Redesigning a minibinder against a DUF6265 domain-containing protein

The target was a DUF6265 domain-containing protein from Nevskiaceae.

Target sequence: MHFEENTMRIPVLIAALAISTNAFAADTPRATDFKWMSGCWGYESGGSSYEEHWLAPSGNTILGIAHRDADGYTRDFDYLRIVTSGTGFDFVSQPKGDPELRYGMTTQKKGSSVTFESLSGLGFPTRITYEYTAPDSLKVRFEGRSEANQPMMNIFPMKRKSCSVN

Starting binder sequence: VEFSVRLEVRGRDGSVFIFEFESESNDFDSEEILEEMLDVIRKARRKSGGPVDAVLEIRDGPPIFIAFLKNFSLDEFRDIYRKYMRNR

In silico complex, binder last:
């Protein structure tokens, strides 16, 4: 006595379960998520300037440089990168001559914005937000708190500029 | 404009006091501007009869700086302003 045809009554339920597991695999973090940051960006006022130059994404990373000038002199520069980290990204800043500072991504709107927060919660800034408005605006906001726990921020509303000096 | 500052102070009675200063150069006395802002805060406290909240905005170069101050002392306001001006 054989009941082989009775096993064919279940195929519909199996197909429905298989579909739900694949959605999470499609969201692997890729450095190309930040190609909207690529280019040269500047904000200038009163003989002072702030610039960020971001390379094209390569491998698991997008590299950049921040440069601040005042009165004909370089005040600061930072080596920057956004790099894949687990299921998300880290923002890494290395000020000239100083150790790296690392910030973990907390919010992303692919193609338009990203927020990173300090892993330690100490110092300034503790939160870094990039907001892209196509085609030529990139705003960066550095947020933190005073010693008396008052919220503070610095905002750089950058415009796209030529990476070529000519 | 090389430098601008706006201070908005709000009393609990709903009163609002505003200080603004702009300069085309950096020839202004930063400590005089600070003392004028402290005077506005003192006036707001006297008028409202209690604590005030404030928003300080400074534009003097690449950054737009903003501080949101609640339940603060004059020394705390002074320290925030001086720290910004020292690091600009």
């Amino acid at each position: 006595m054989h009941f082989e045809e009775n096993t064919m009554r279940i195929p519909v339920l199996i197909a429905a379960l298989a579909i739900s597991t694949n959605a999470f695999a499609a969201d692997t973090p890729r450095a190309t998520d930040f190609k909207w940051m690529s280019g040269c960006w500047g904000y200038e006022s009163g003989g002072s300037s702030y610039e960020e130059h971001w390379l094209a994404p390569s491998g698991n990373t997008i590299l950049g440089i921040a440069h601040r000038d005042a009165d004909g002199y370089t005040r600061d520069f930072d080596y920057l990168r956004i790099v894949t980290s687990g299921t998300g990204f880290d923002f890494v800043s290395q000020p000239k001559g100083d150790p790296e500072l690392r910030y973990g991504m907390t919010t992303q709107k692919k193609g338009s914005s990203v927020t990173f927060e300090s892993l330690s919660g100490l110092g300034f800034p503790t939160r870094i937000t990039y907001e892209y408005t196509a085609p030529d605006s990139l705003k960066v906001r550095f947020e933190g708190r005073s010693e008396a726990n008052q919220p503070m921020m610095n905002i750089f509303p950058m415009k796209r500029k030529s990476c070529s000096v000519n | 404009v090389e430098f601008s500052v706006r201070l908005e102070v709000r009393g609990r009675d709903g009163s609002v006091f505003i200080f603004e200063f702009e300069s085309e150069s950096n020839d202004f006395d930063s400590e005089e501007i600070l003392e004028e802002m402290l005077d506005v805060i003192r006036k707001a406290r006297r008028k409202s009869g209690g604590p005030v909240d404030a928003v300080l905005e400074i534009r003097d170069g690449p950054p737009i700086f903003i501080a949101f101050l609640k339940n603060f002392s004059l020394d705390e306001f002074r320290d925030i302003y001086r720290k910004y001006m020292r690091n600009r």

All structures and outcomes here were predicted by computation, not measured, and real binding may differ.

Round 1. The replacements E76H and I80T, both in the binder's second helix, gave a large predicted loss against the starting design, which stayed the incumbent (the best design so far). E76 had rested against target A148 and Q150 and hydrogen-bonded to Q150; histidine stayed beside both but lacked the bond. I80 had touched target S146 and Q150, whereas the smaller, more polar threonine made no lasting contact. Either change could have loosened the helix's hold.

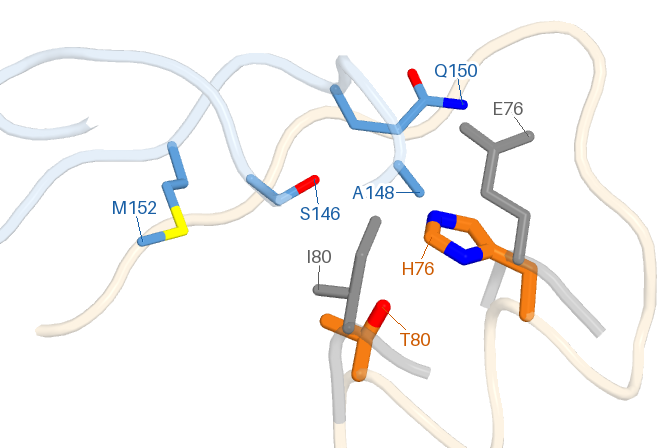
E76H and I80T near target S146, A148, Q150 and M152, with old side chains gray, new ones orange and target residues blue. Here and below, any dashes link polar atoms that lie close in one sampled model; the description keeps to bonds found in a majority of the models.

Round 2. F17H and P63G brought a predicted gain and became part of the incumbent. Position 17, in strand 2, stayed clear of the target. In strand 4, P63 had lain against target N154 and F156, while glycine only brushed Y43, I155 and P157. Binder P62 traded target S48, S49 and Y50 for P157, and binder E2 and N26 gained hydrogen bonds to target S45 and the G46 backbone, respectively. Glycine's flexibility may have let the strand settle differently, though neither replacement was tested alone.

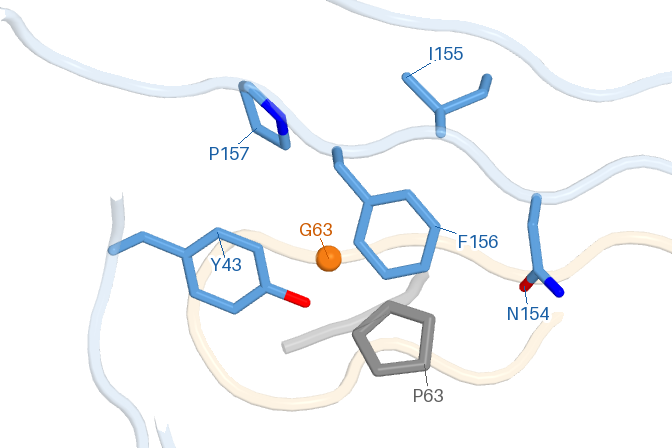
P63G beside target Y43, N154, I155, F156 and P157.

Round 3. A large predicted loss followed N26Q, D60Q, F65L and N71H, and all were discarded. The binder shifted on the target. Loop residue 26 lost its hydrogen bond to target G46, strand 3 residue 60 lost its faint contact with Y43 and S45, and binder E2 let go of S45. In strand 4, L65 still met target M152, while loop residue 71 still grazed Q150. The lost bonds may have mattered, but the blame could not be assigned.

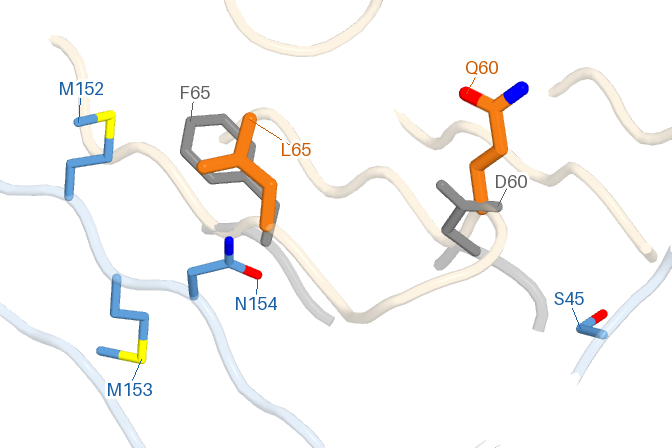
F65L and D60Q with target S45, M152, M153 and N154.

Round 4. I66N, E76W, I80H and R88E also produced a large predicted loss, leaving the incumbent in place. The variant could not be positioned reliably, so only the old contacts offered clues. I66, in strand 4, had paired backbone to backbone with target M153 and leaned on that residue, a greasy setting that probably suited asparagine poorly. The other replacements altered helix residues touching the target's S146–M152 stretch, and the terminal residue whose backbone had bonded to target R68.

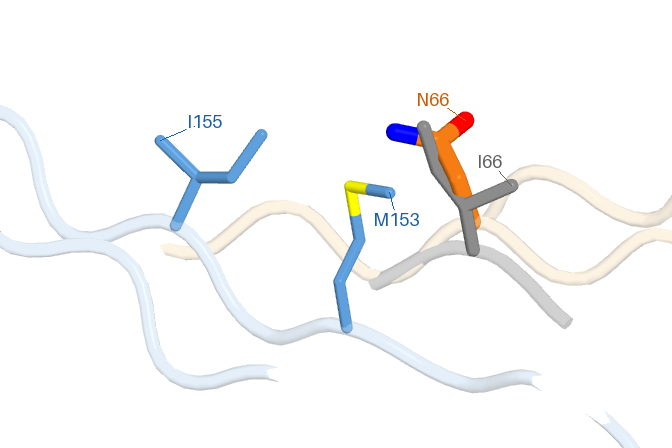
I66N with target M153 and I155, the variant laid onto the earlier design's pose.

Round 5. With K47R, A67Y, L69F and K70R came a predicted gain, and all were carried forward. In strand 4, A67 had hardly reached target P151 and M152, but tyrosine lay against M152, while binder F65 moved from M152 to F156. Aromatic rings pack well with methionine, making Y67 a plausible but unproven contributor. F69 touched target Q150 less than leucine had, loop residue 70 kept its backbone bond to Q150, and R47 in helix 1 stayed outside the interface. The gain came despite binder N26 losing its bond to target G46 and binder F68 leaving M153.

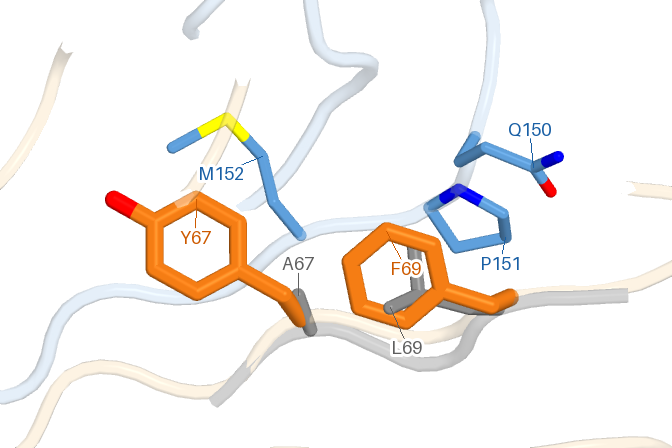
A67Y and L69F beside target Q150, P151 and M152.

Round 6. The set P62L, I64W, I66V and I80F was dropped after a large predicted loss. The binder moved, and L62, in the loop before strand 4, merely skimmed target S48 where proline had met Y43 and P157. W64 added contact with target I155 and P157, and both it and V66 kept their backbone pairing. However, F80 missed the target, binder F65 left F156, and binder E76 lost A148 and its bond to Q150. Extra bulk on the strand apparently did not compensate.

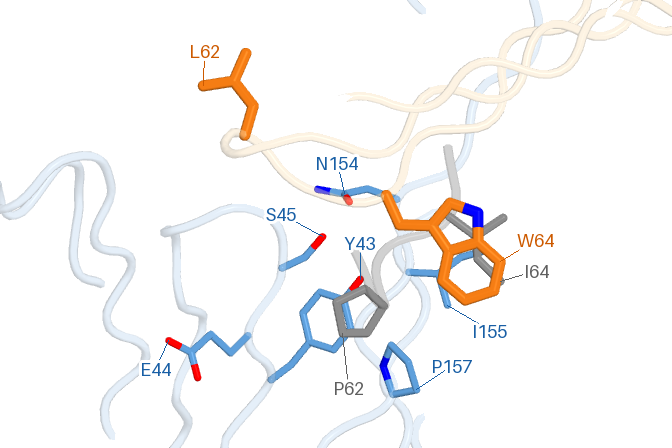
I64W and P62L with target Y43, E44, S45, N154, I155 and P157.

Round 7. I66A alone caused a large predicted loss and was not kept. Alanine preserved both the backbone pairing and the contact with target M153, so the pattern of contacts did not explain the result. Isoleucine buries more nonpolar surface and favors strand geometry more than alanine does, and either property could have been needed. A contact can persist while contributing much less.

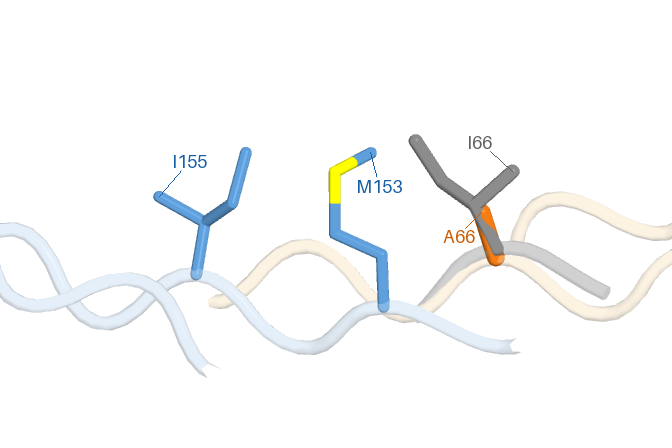
I66A next to target M153 and I155.

Round 8. I64V, F65R, R70L and E76P together left the prediction about unchanged, so the incumbent stood. V64 and L70 kept the backbone bonds to target I155 and Q150, as expected of bonds that need no side chain. R65 gave up target F156 but reached M152 and hydrogen-bonded to N154. P76 lost target Q150 and only grazed A148, while binder P62 exchanged P157 for S48, S49 and Y50. Gains and losses may have cancelled, but the E76 hydrogen bond appeared dispensable in this combination.

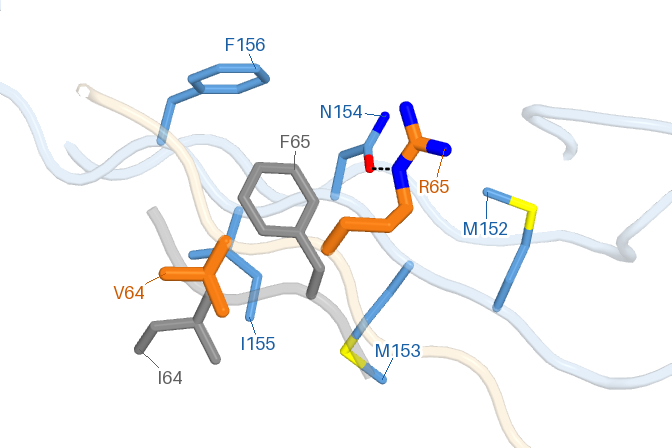
F65R and I64V along target M152, M153, N154, I155 and F156.

Round 9. For E2P, G63E, F68I and R88E the result was a large predicted loss, and none was retained. The new contacts looked attractive: E63 formed a salt bridge with target R68, hydrogen-bonded to N154 and touched F156, and P2 in strand 1 settled against G46. I68 kept the pairing with target P151. On the other hand, binder F65 lost F156, and position 88 lost its faint touch on R68. Perhaps glutamate crowded the space that glycine had left open, though the contacts gave no clear explanation.

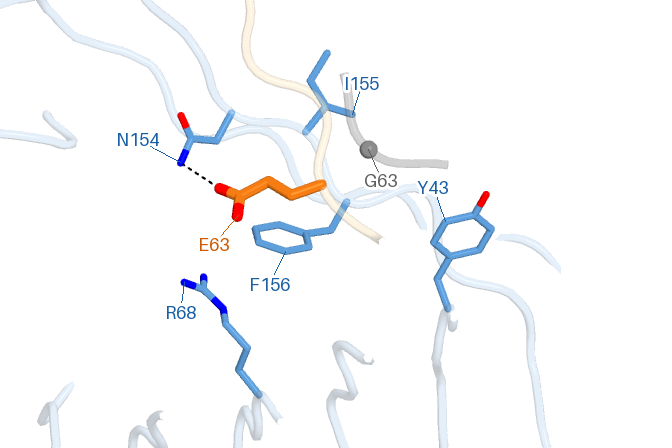
G63E among target Y43, R68, N154, I155 and F156.

Round 10. The single replacement E2S yielded a predicted gain and entered the incumbent. Serine, like glutamate, only brushed target S45 and G46. Elsewhere, binder P62 moved from target P157 to S48, S49 and Y50, and binder E76 packed less against Q150 while keeping its hydrogen bond. The same P62 shift had occurred without benefit in rounds 8 and 9, so the contacts left the gain unexplained. A small, uncharged side chain may simply have fitted this edge more easily.

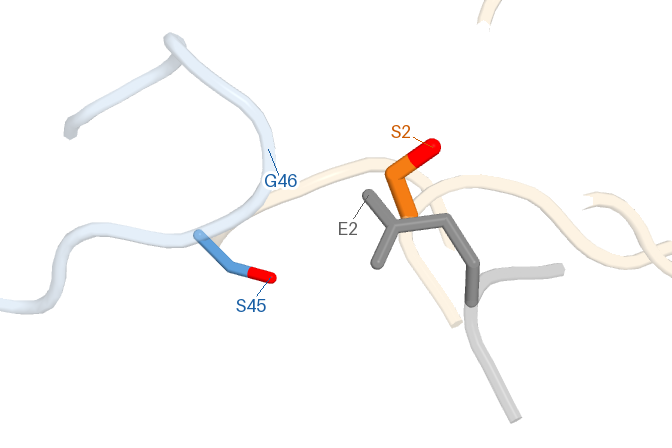
E2S near target S45 and G46.

Round 11. Made by itself, F65L led to a predicted loss and was set aside. Phenylalanine had spanned target N154 and F156, whereas leucine reached only N154. Binder Y67 picked up target S146, but the backbone bonds from binder N87 and R88 to target R68 disappeared. Leucine probably lacked the reach to cover this surface. The longer arginine of round 8, tolerated alongside other changes, had also missed F156 but made other contacts instead.

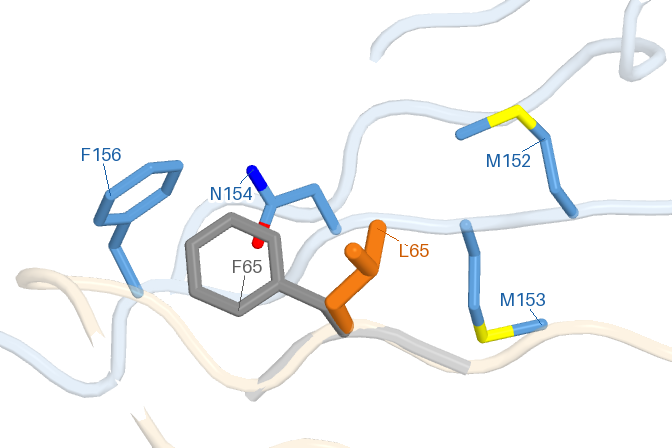
F65L opposite target M152, M153, N154 and F156.

Round 12. P62M with I80S registered a large predicted loss, and the incumbent remained. Proline had nestled against target Y43, S48, S49 and Y50; methionine left that patch and made a backbone bond to N154. Serine lost the contact I80 had made with target A148. New backbone bonds from binder V1 and D60 to target S45 and Y43 came with the loss of those to R68 and of binder F65's contact with F156. Proline's rigid ring may have been holding the loop in a useful shape.

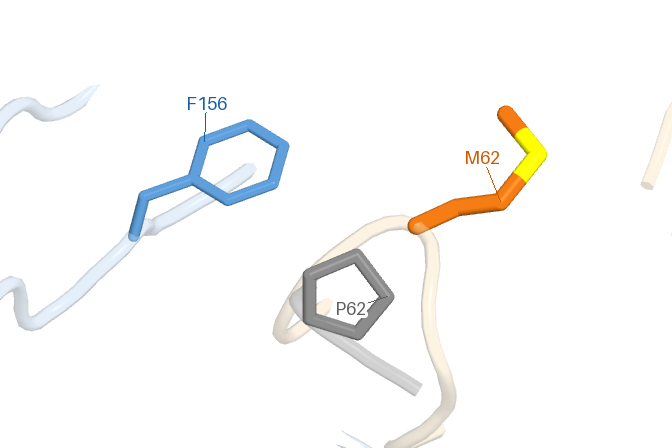
P62M near target F156, with the old binder laid onto the new pose.

Round 13. N26K, P62M, N71D and I80F amounted to a predicted loss and were not adopted. K26 gained a salt bridge to target D71 and a bond to the G46 backbone, while binder position 71 still only grazed Q150. M62 again left the patch around target Y50, this time touching R68 and bonding to N154. F80 made no lasting contact, binder E76 lost target A148 and Q150, and binder F65 exchanged F156 for M152. The lysine may have softened the damage, since this loss was smaller than in round 12, but other residues differed too.

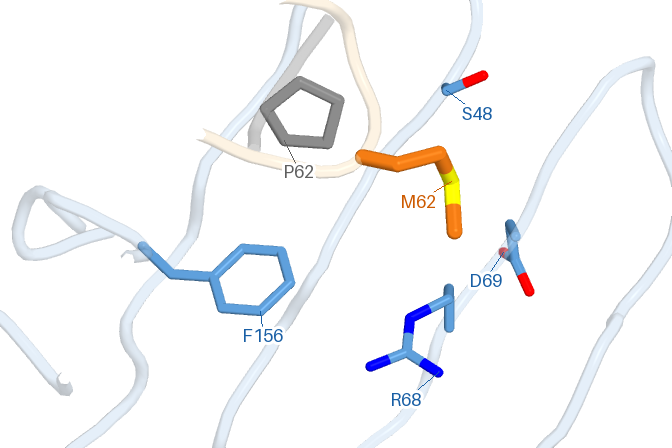
P62M with target S48, R68, D69 and F156, the old binder laid onto the new pose.

Round 14. A large predicted loss ruled out V1N, I66G, Y67F and E76N. No dependable arrangement of the complex emerged. Previously, V1 had skimmed target S45, I66 had held M153, Y67 had covered M152, and E76 had bonded to Q150. Since alanine at 66 had been costly by itself, glycine, with no side chain and little tendency to form strands, was the likeliest cause.

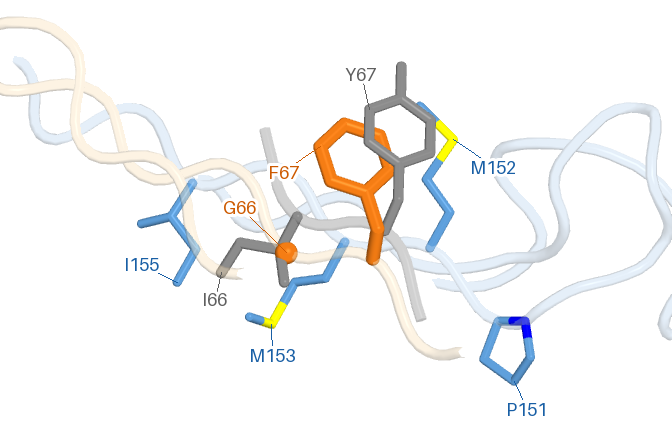
I66G and Y67F with target P151, M152, M153 and I155.

Round 15. Combining I64W with I66Y meant a large predicted loss, so both isoleucines stayed. They had paired with the backbone of target I155 and M153, but the variant's position was too uncertain to interpret. Alternate residues of a strand point the same way, so the two large rings may have crowded each other or the target.

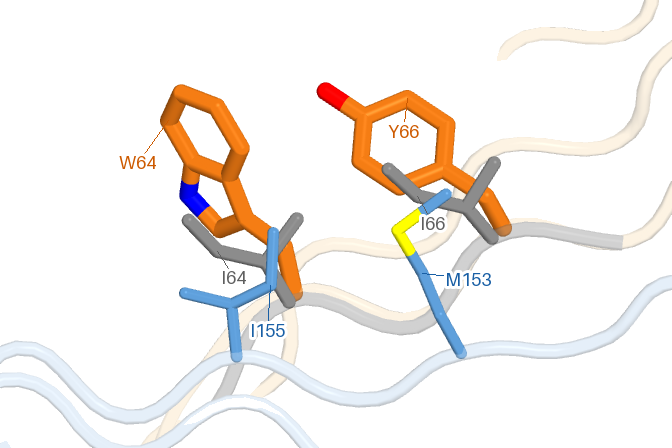
I66Y and I64W beside target M153 and I155.

Round 16. I64Y and K83N were rejected with a large predicted loss. Again the binder found no trustworthy placement. Tyrosine added bulk where I64 had paired with target I155, and asparagine removed the positive charge with which K83, in helix 2, had formed a salt bridge to target E147. Either could have been responsible.

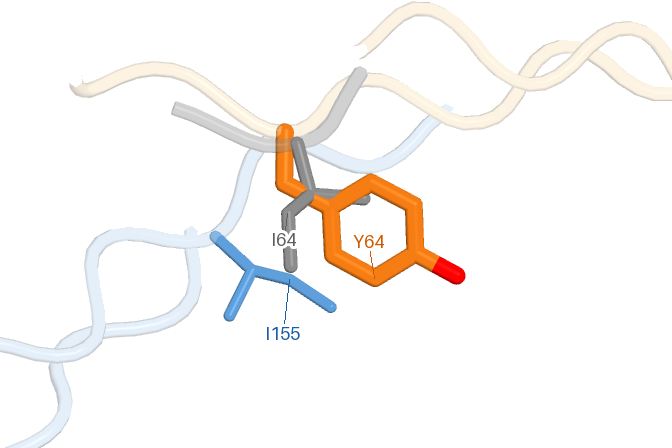
I64Y next to target I155.

Round 17. V1T, I64L, F65L and R70E resulted in a large predicted loss, and the incumbent held. T1 gained a backbone bond to target G46, L64 added side-chain contact with I155, and E70 kept the backbone bond to Q150. Yet L65 again missed target F156, binder E76 lost A148 and Q150, and binder N87 lost R68. The loss exceeded that from F65L alone, suggesting that the other replacements together added harm.

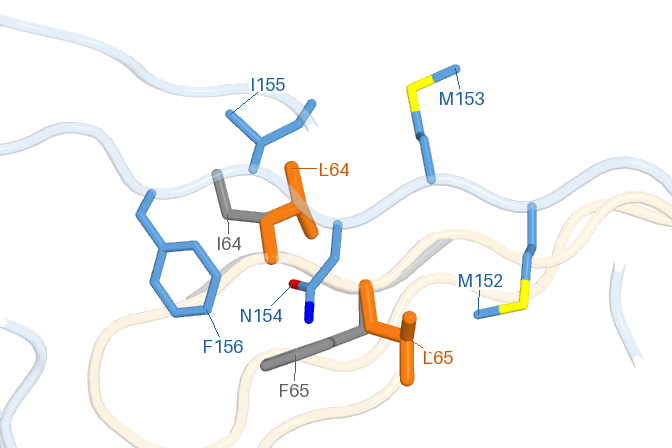
I64L and F65L along target M152, M153, N154, I155 and F156.

The best design was the incumbent from round 10, carrying E2S, F17H, K47R, P63G, A67Y, L69F and K70R. It showed a large predicted gain over the start, and its interface was modelled with confidence.

Final binder sequence: VSFSVRLEVRGRDGSVHIFEFESESNDFDSEEILEEMLDVIRKARRRSGGPVDAVLEIRDGPGIFIYFFRNFSLDEFRDIYRKYMRNR

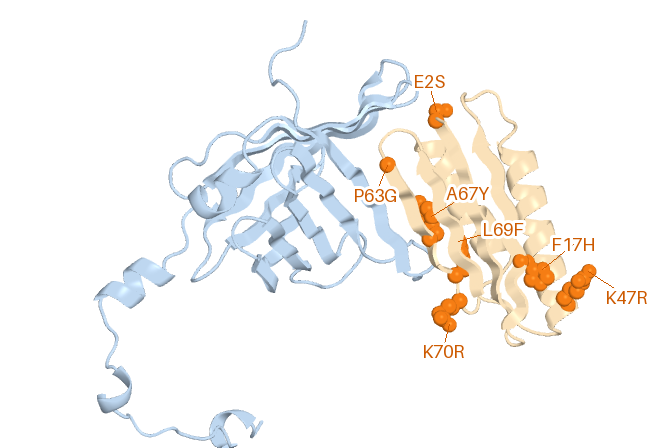
The final complex, with the target pale blue, the binder pale orange and side chains that differ from the start as orange spheres.

The predictions favored a binder strand running along the target's P151–I155 strand, with backbone pairing from binder 64, 66 and 68 to target I155, M153 and P151, extended by a backbone bond from 70 to Q150. They preferred isoleucine at 66, phenylalanine over leucine at 65 to cover target N154 and F156, and serine over glutamate at 2. Evidence from combined replacements also supported a compact, branched residue at 64, proline at 62 against target Y43 and S48–Y50, glycine at 63 and tyrosine at 67 over M152. The favored design kept F68 against target P151 and M153, and its second helix placed E76 at Q150, I80 at A148 and a positive K83 at E147, with the backbone of 87 and 88 bonding to R68.

The predictions argued against shrinking position 66 and, less directly, against large aromatics at 64 or 66 and any tested replacement of P62 or I80. New hydrogen bonds and salt bridges did not ensure a predicted gain when existing packing was lost along the way.